Student: The target is a tetratricopeptide repeat protein from Bacteroidales.

Target sequence: METIRQLINDNKTDEALRLLNEYIKKNASDDEAFYLRGNVYRKMGDIRQALNNYLTAMELNPDSPAQTAYNAQIKILDFYNKDMFNH

Starting nanobody, numbered sequentially: QVQLVESGGGLVQAGGSLRLSCTASGYTLGGNSQAWYRQAPGKERELVAAILLSGSIVYADSVKGRFTISRDNTKNTVSLQMDSLKPEDTAVYYCNAQQLLSRPFGLQPFWGQGTQVTVSS

Computed backbone of the complex, before any changes:
């Protein structure tokens, strides 16, 4: 994981993604791995895959920082604000 | 309003089996995500198994091949079949369900009271 974080920090997103994909095959319950893969997809501009990965991270860990990251992306996408419809 | 009630815990000898059940009220399990977590004394709570929103099922490595998570939407029940139990599986097991929120967007967790599983050697 530390090597993957360093690759993300260095903007080596293709290599980071490939390592994350292999890691997740072996560690499918690791919420941080999905959070990091969401961050990689976000840097690559693939917002749909970023959101899918953040959602998985939240499902695996309710305390994941992915919830904040998800909300930030939704705001950017100018998604309809559900505040108007109160739940 | 949302209530999750676990049952099926108890004392069992190593190599034995238990089936945990979690029945929801005020909340429909189908189309949502659920999980089983466990916490042993002095340890952090850990994921055991989950049914994701996609329908995919995930297991912790320590239980893979021994535990099976399933959901019965007609009974609004999620279950955990635990086979080949080991003393290391001794913990309080918690049912978790998550509700989609719209402000802010996210998943709101709901937890059951927990059920004790004790595996003797």
């Amino acid at each position: 994981m530390e090597t993957i974080r360093q690759l993300i920090n260095d903007n080596k997103t293709d290599e980071a993604l490939r390592l994350l994909n292999e890691y997740i095959k072996k560690n499918a319950s690791d919420d941080e791995a999905f959070y990091l893969r969401g961050n990689v997809y976000r840097k690559m501009g693939d917002i749909r895959q970023a959101l899918n990965n953040y959602l998985t991270a939240m499902e695996l860990n309710p305390d994941s920082p992915a919830q904040t990251a998800y909300n930030a992306q939704i705001k950017i996408l100018d998604f309809y604000n559900k505040d108007m419809f109160n739940h | 309003q949302v209530q999750l009630v676990e049952s099926g815990g108890g004392l069992v000898q190593a190599g034995g089996s238990l089936r945990l059940s979690c029945t929801a009220s005020g909340y429909t399990l189908g189309g949502n995500s659920q999980a089983w977590y466990r916490q042993a004394p002095g340890k952090e709570r850990e994921l055991v198994a989950a049914i994701l929103l996609s329908g995919s099922i995930v297991y912790a490595d320590s239980v893979k091949g021994r535990f099976t998570i399933s959901r019965d939407n007609t009974k609004n029940t999620v279950s955990l079949q635990m086979d080949s139990l080991k003393p290391e599986d001794t913990a309080v097991y918690y049912c978790n369900a998550q509700q989609l929120l719209s402000r802010p967007f996210g998943l709101q967790p709901f937890w059951g009271q927990g059920t004790q599983v004790t595996v003797s050697s």

Tutor: None of these binders has been made or tested; all structures and binding effects are predictions.

Student: The first round makes L53→M and F105→Y in the nanobody. Should I worry about binding?

Tutor: No, it is predicted to improve greatly. The starting design has no reliable pose, but now M53 in CDR2 rests against target L55 and E59, its backbone hydrogen bonding to E59. In CDR3, Y105 packs against target Y70, N71 and I74, makes backbone hydrogen bonds to Q67 and N71, and bonds to D78, plausibly through its new hydroxyl. The pair shares the credit and becomes the current lead.

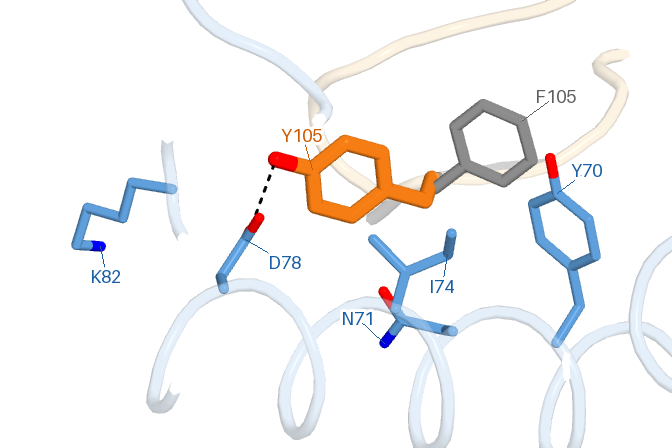
F105→Y beside target Y70, N71, I74 and D78, with the old side chain gray, the new one orange and target residues blue. Dashes in these pictures mark polar contacts in a single prediction; the text follows the consensus of the predictions, so the two can differ.

Student: How does L100→R with P109→A stack up against the current lead?

Tutor: Ahead in predicted binding, so both swaps stay. In CDR3, R100 grazes target L55 and Y70 as leucine did, and A109 sits against target P62 as proline did. The contacts don't explain the gain.

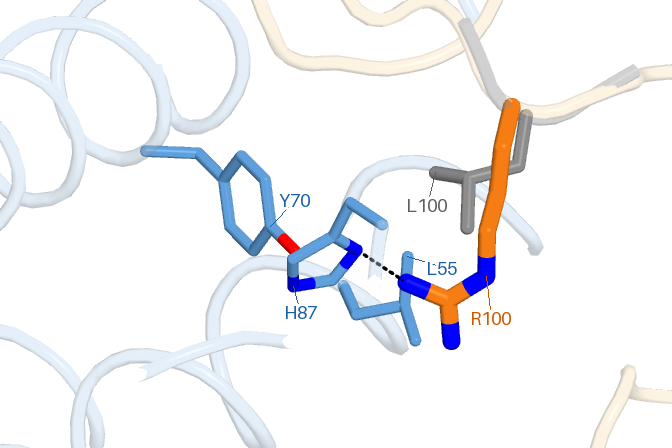
L100→R near target L55 and Y70.

Student: Is L52→Y with Y59→M predicted to strengthen or weaken binding?

Tutor: To weaken it sharply, with no dependable pose left. In CDR2, L52 lay against target E59, while Y59 only brushed target S29. Tyrosine may be too bulky at 52, though either swap could be responsible.

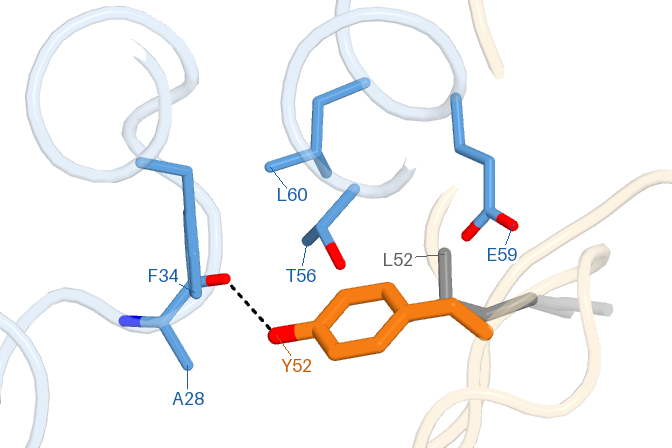
L52→Y among target T56, E59 and L60.

Student: Could V58→A with R100→L wreck binding?

Tutor: Yes, the prediction is much worse. Binder V58 touched target S29 and L60; the shorter alanine keeps only S29. Leucine at 100 makes the same faint contacts as arginine. A new backbone bond from binder Y59 to S29 apparently doesn't compensate.

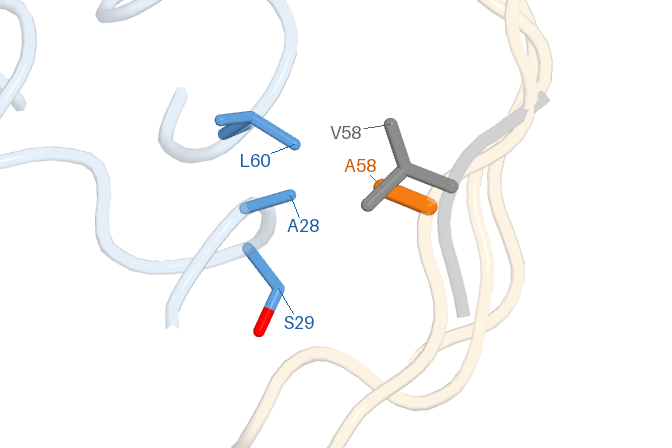
V58→A near target S29 and L60.

Student: How does P104→R with Y105→S compare with the current lead?

Tutor: Far behind in predicted binding, with no convincing pose. P104 only skimmed target N71, but its rigidity may shape CDR3. Serine lacks the ring that covered target Y70 and I74, and is probably too short to reach D78.

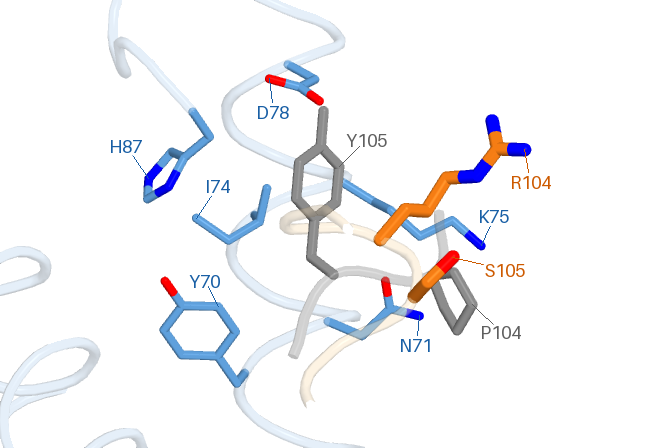
Y105→S and P104→R laid onto the earlier pose, near target Y70, N71, I74 and D78.

Student: Which way do Y59→L and Q98→V move binding?

Tutor: Steeply down, in the model. Position 59 loses its light touch on target S29. Q98 in CDR3 hydrogen bonded to the backbone of target M58 and E59 and leaned on P62; valine has no polar group for those bonds and just grazes L55, M58 and E59. Binder S33 and Y37 gain bonds to E59, but Y105 and L107 lose contacts.

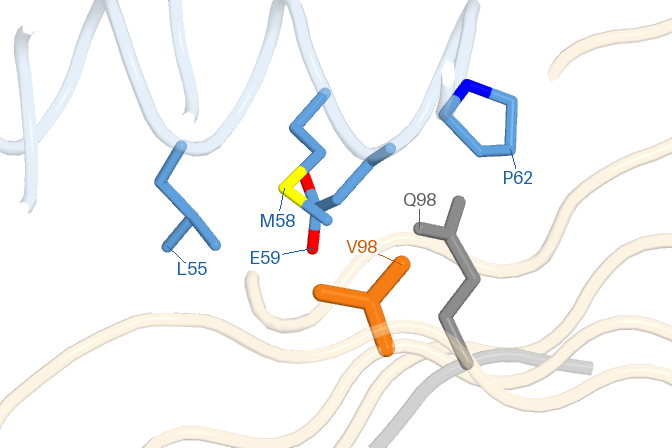
Q98→V beside target L55, M58, E59 and P62.

Student: Should I be nervous about L52→F with V58→A?

Tutor: Yes, predicted binding falls a long way, and the pose becomes uncertain. L52 met target E59, and V58 met target S29 and L60. Both swaps echo earlier losses, a ring at 52 and alanine at 58, but neither appears alone.

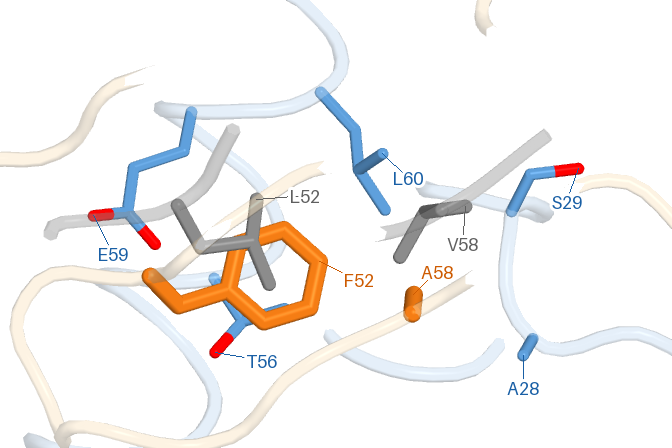
L52→F and V58→A near target S29, E59 and L60.

Student: Where does Q34→N with R103→G stand against the current lead?

Tutor: Far behind, by prediction. Neither position, in CDR1 and CDR3 respectively, holds a steady target contact before or after. Yet Y105 loses its packing on target Y70 and its backbone bond to N71, suggesting an indirect effect, perhaps glycine loosening the loop.

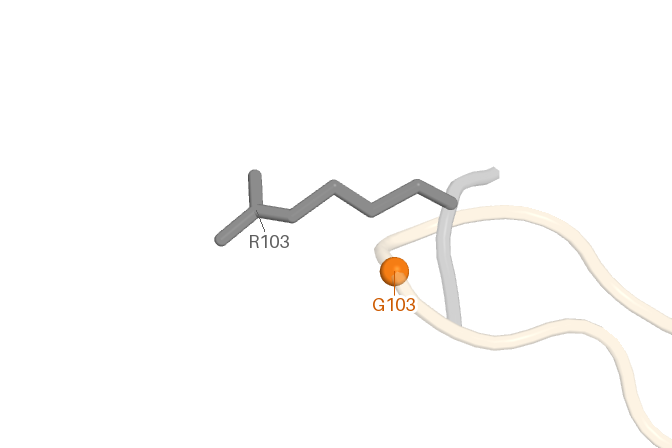
R103→G with the old binder laid onto the new pose and no target residue close enough to draw.

Student: Do G106→E and L107→A strengthen or weaken binding?

Tutor: They are predicted to weaken it severely, leaving no trustworthy pose. In CDR3, L107 nestled against target L55, M58 and E59, with a backbone bond to Q67, and alanine offers much less hydrophobic surface. G106 lay close to target M58, Q67 and Y70, where glutamate may not fit.

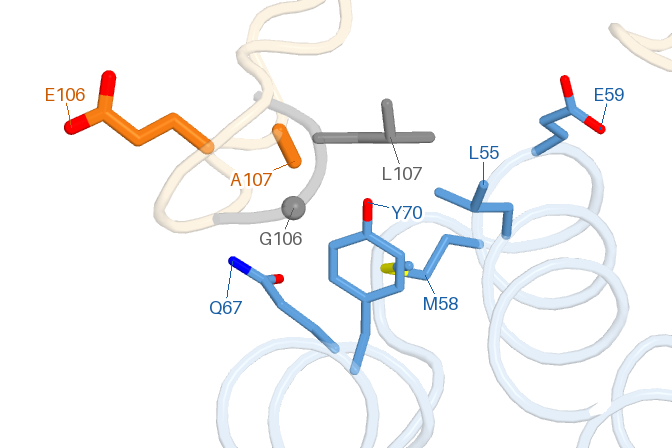
L107→A and G106→E near target L55, M58, E59, Q67 and Y70.

Student: I'm worried G30→E with Q99→R might hurt. Will it?

Tutor: No, binding is expected to improve, and this becomes the current lead. Neither position 30 in CDR1 nor 99 in CDR3 steadily touches the target, before or after. Binder P104 now packs against target N71, so the loop may sit differently, but the cause is unclear.

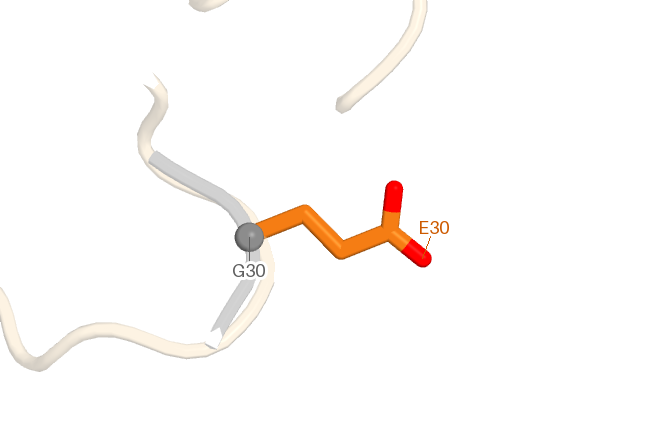
G30→E, with no target residue close enough to draw.

Student: How does Y59→F with Y105→E measure up?

Tutor: Behind the current lead in predicted binding. F59 brushes target S29 as tyrosine did. E105 still touches target Y70 and I74 but loses the bonds to Q67, N71 and D78, and both it and P104 lose their packing on N71. A negative charge near D78 is probably unwelcome.

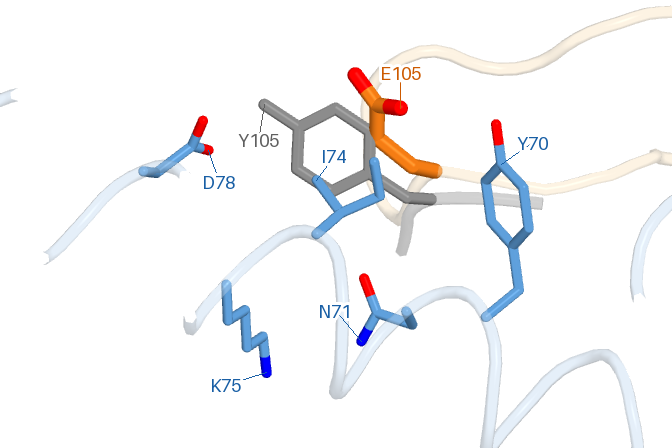
Y105→E near target Y70, N71, I74 and D78.

Student: Is binding stronger or weaker with Y105→H and L107→R?

Tutor: Much weaker, in the prediction. Histidine only skims target Y70 and I74, without tyrosine's hydrogen bonds. R107 keeps target M58 and bonds to Q67 and the P62 backbone, but gives up L55 and E59. Despite added packing by binder Y37 and L52, Q98 loses contacts, and R100 loses the hydrogen bond it makes to target Y70 in the current lead.

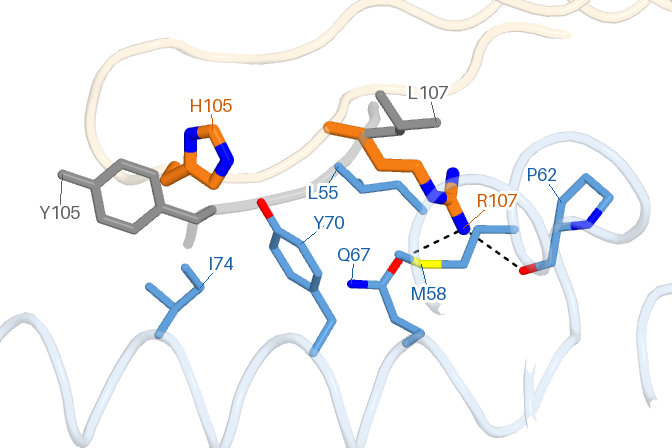
Y105→H and L107→R near target L55, M58, P62, Q67, Y70 and I74, with the old binder laid onto the new pose.

Student: Are R100→A and A109→G cause for concern?

Tutor: Yes, modelled binding drops heavily. Trimming these side chains removes the bond to target Y70 and a contact with target P62. Binder Q98 also slips off P62, and P104 and Y105 stop packing on N71, suggesting that CDR3 shifts more widely.

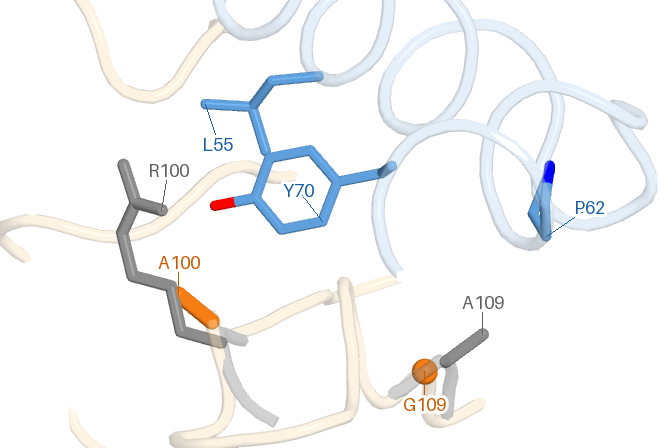
R100→A and A109→G near target L55, P62 and Y70.

Student: How does L52→R with P104→E fare against the current lead?

Tutor: Far worse in predicted binding, without a settled pose. L52 packed against target E59, and P104 against N71. Arginine might seem a natural partner for E59, but this pair gives no sign of that. Its length or the loss of proline could be the trouble.

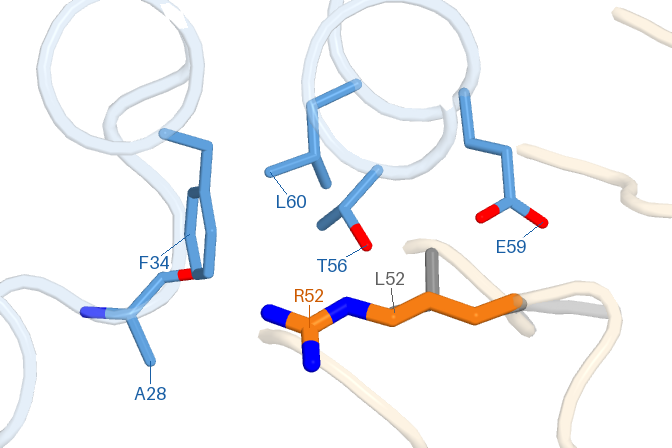
L52→R laid onto the earlier pose, near target T56, E59 and L60.

Student: Do L52→V and Y105→F help or hinder?

Tutor: They are predicted to hinder greatly. V52 still touches target E59. F105 keeps target Y70, I74 and the backbone bond to N71, but loses the bonds to D78 and Q67, and neither it nor P104 packs on N71. This fits round one in suggesting that the hydroxyl matters, though valine may contribute.

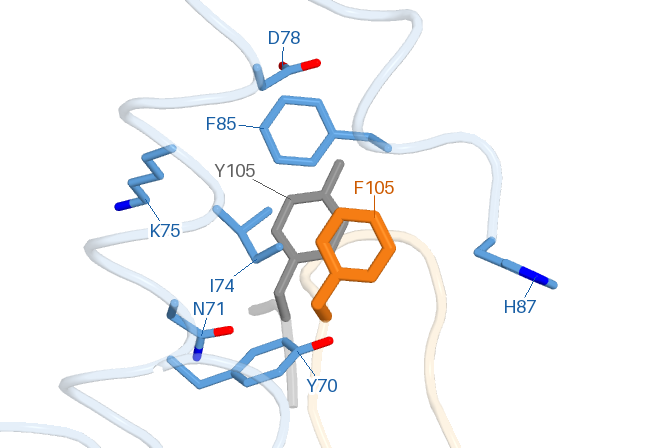
Y105→F beside target Y70, N71, I74 and D78.

Student: Might V58→M with R100→K damage binding?

Tutor: Yes, it is predicted to worsen. Methionine keeps valine's contact with target L60 and adds A28. Lysine retains the positive charge but lies against target L55 instead of bonding to Y70. Arginine's broader bonding group may matter more than charge alone.

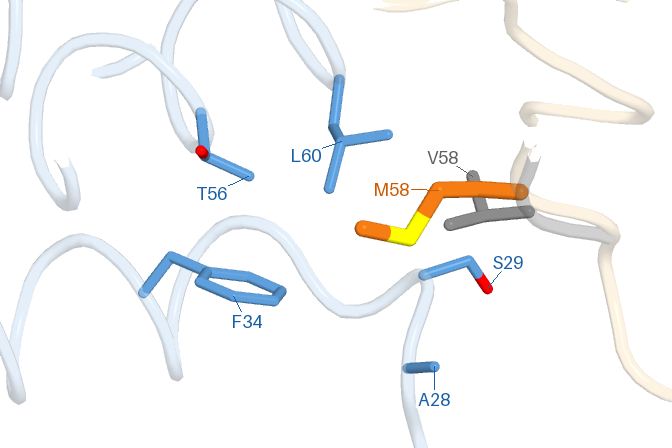
V58→M near target A28 and L60.

Student: How does V58→Y with P104→Q compare?

Tutor: Far behind the current lead in predicted binding, with no reliable pose. V58 rested on target L60, and P104 on N71. Tyrosine may crowd the first site, while glutamine may relax the loop at the second.

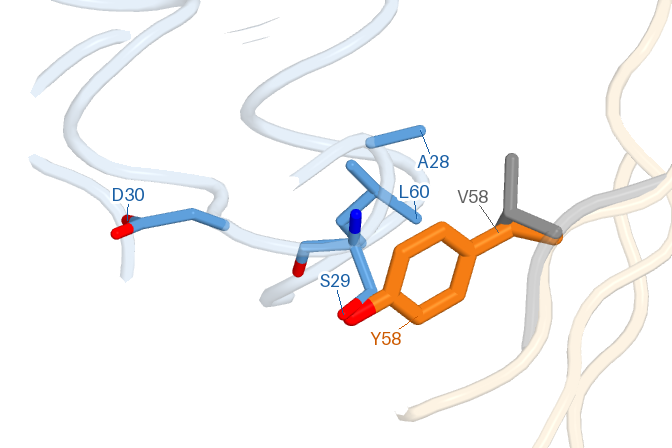
V58→Y laid onto the earlier pose, near target A28, S29 and L60.

Student: Which design comes out best overall?

Tutor: The round ten design, carrying G30→E, L53→M, Q99→R, L100→R, F105→Y and P109→A. It has a confidently modelled interface and far better predicted binding than the start.

Final sequence: QVQLVESGGGLVQAGGSLRLSCTASGYTLEGNSQAWYRQAPGKERELVAAILMSGSIVYADSVKGRFTISRDNTKNTVSLQMDSLKPEDTAVYYCNAQRRLSRPYGLQAFWGQGTQVTVSS

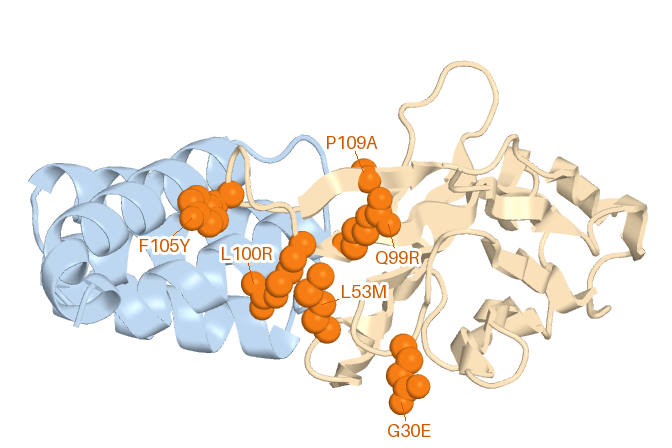
The final complex, with the target pale blue, the binder pale orange and side chains that differ from the start as orange spheres.

Student: So what does this target want from a binder?

Tutor: With the caution that every swap came paired, the predictions favor tyrosine at 105, covering target Y70 and I74 while bonding to D78, and leucine at 107 against L55, M58 and E59. They favor glutamine at 98 for bonding to the target backbone, arginine at 100 for Y70, proline at 104 by N71, and alanine at 109 against P62.

In CDR2, they favor nonpolar side chains: L52 and M53 against target E59, and V58 against L60. The framework takes part too, with binder R45 forming a salt bridge to target D63, Y37 bonding to the L60 backbone, L47 touching S29 and L60, and W111 resting on P62.

The predictions argue against bulky residues at 52, resizing 58, replacing P104, Y105 or L107, and adding glycine to CDR3. Even positions that never steadily touch the target deserve care, since swaps there move predicted binding in both directions.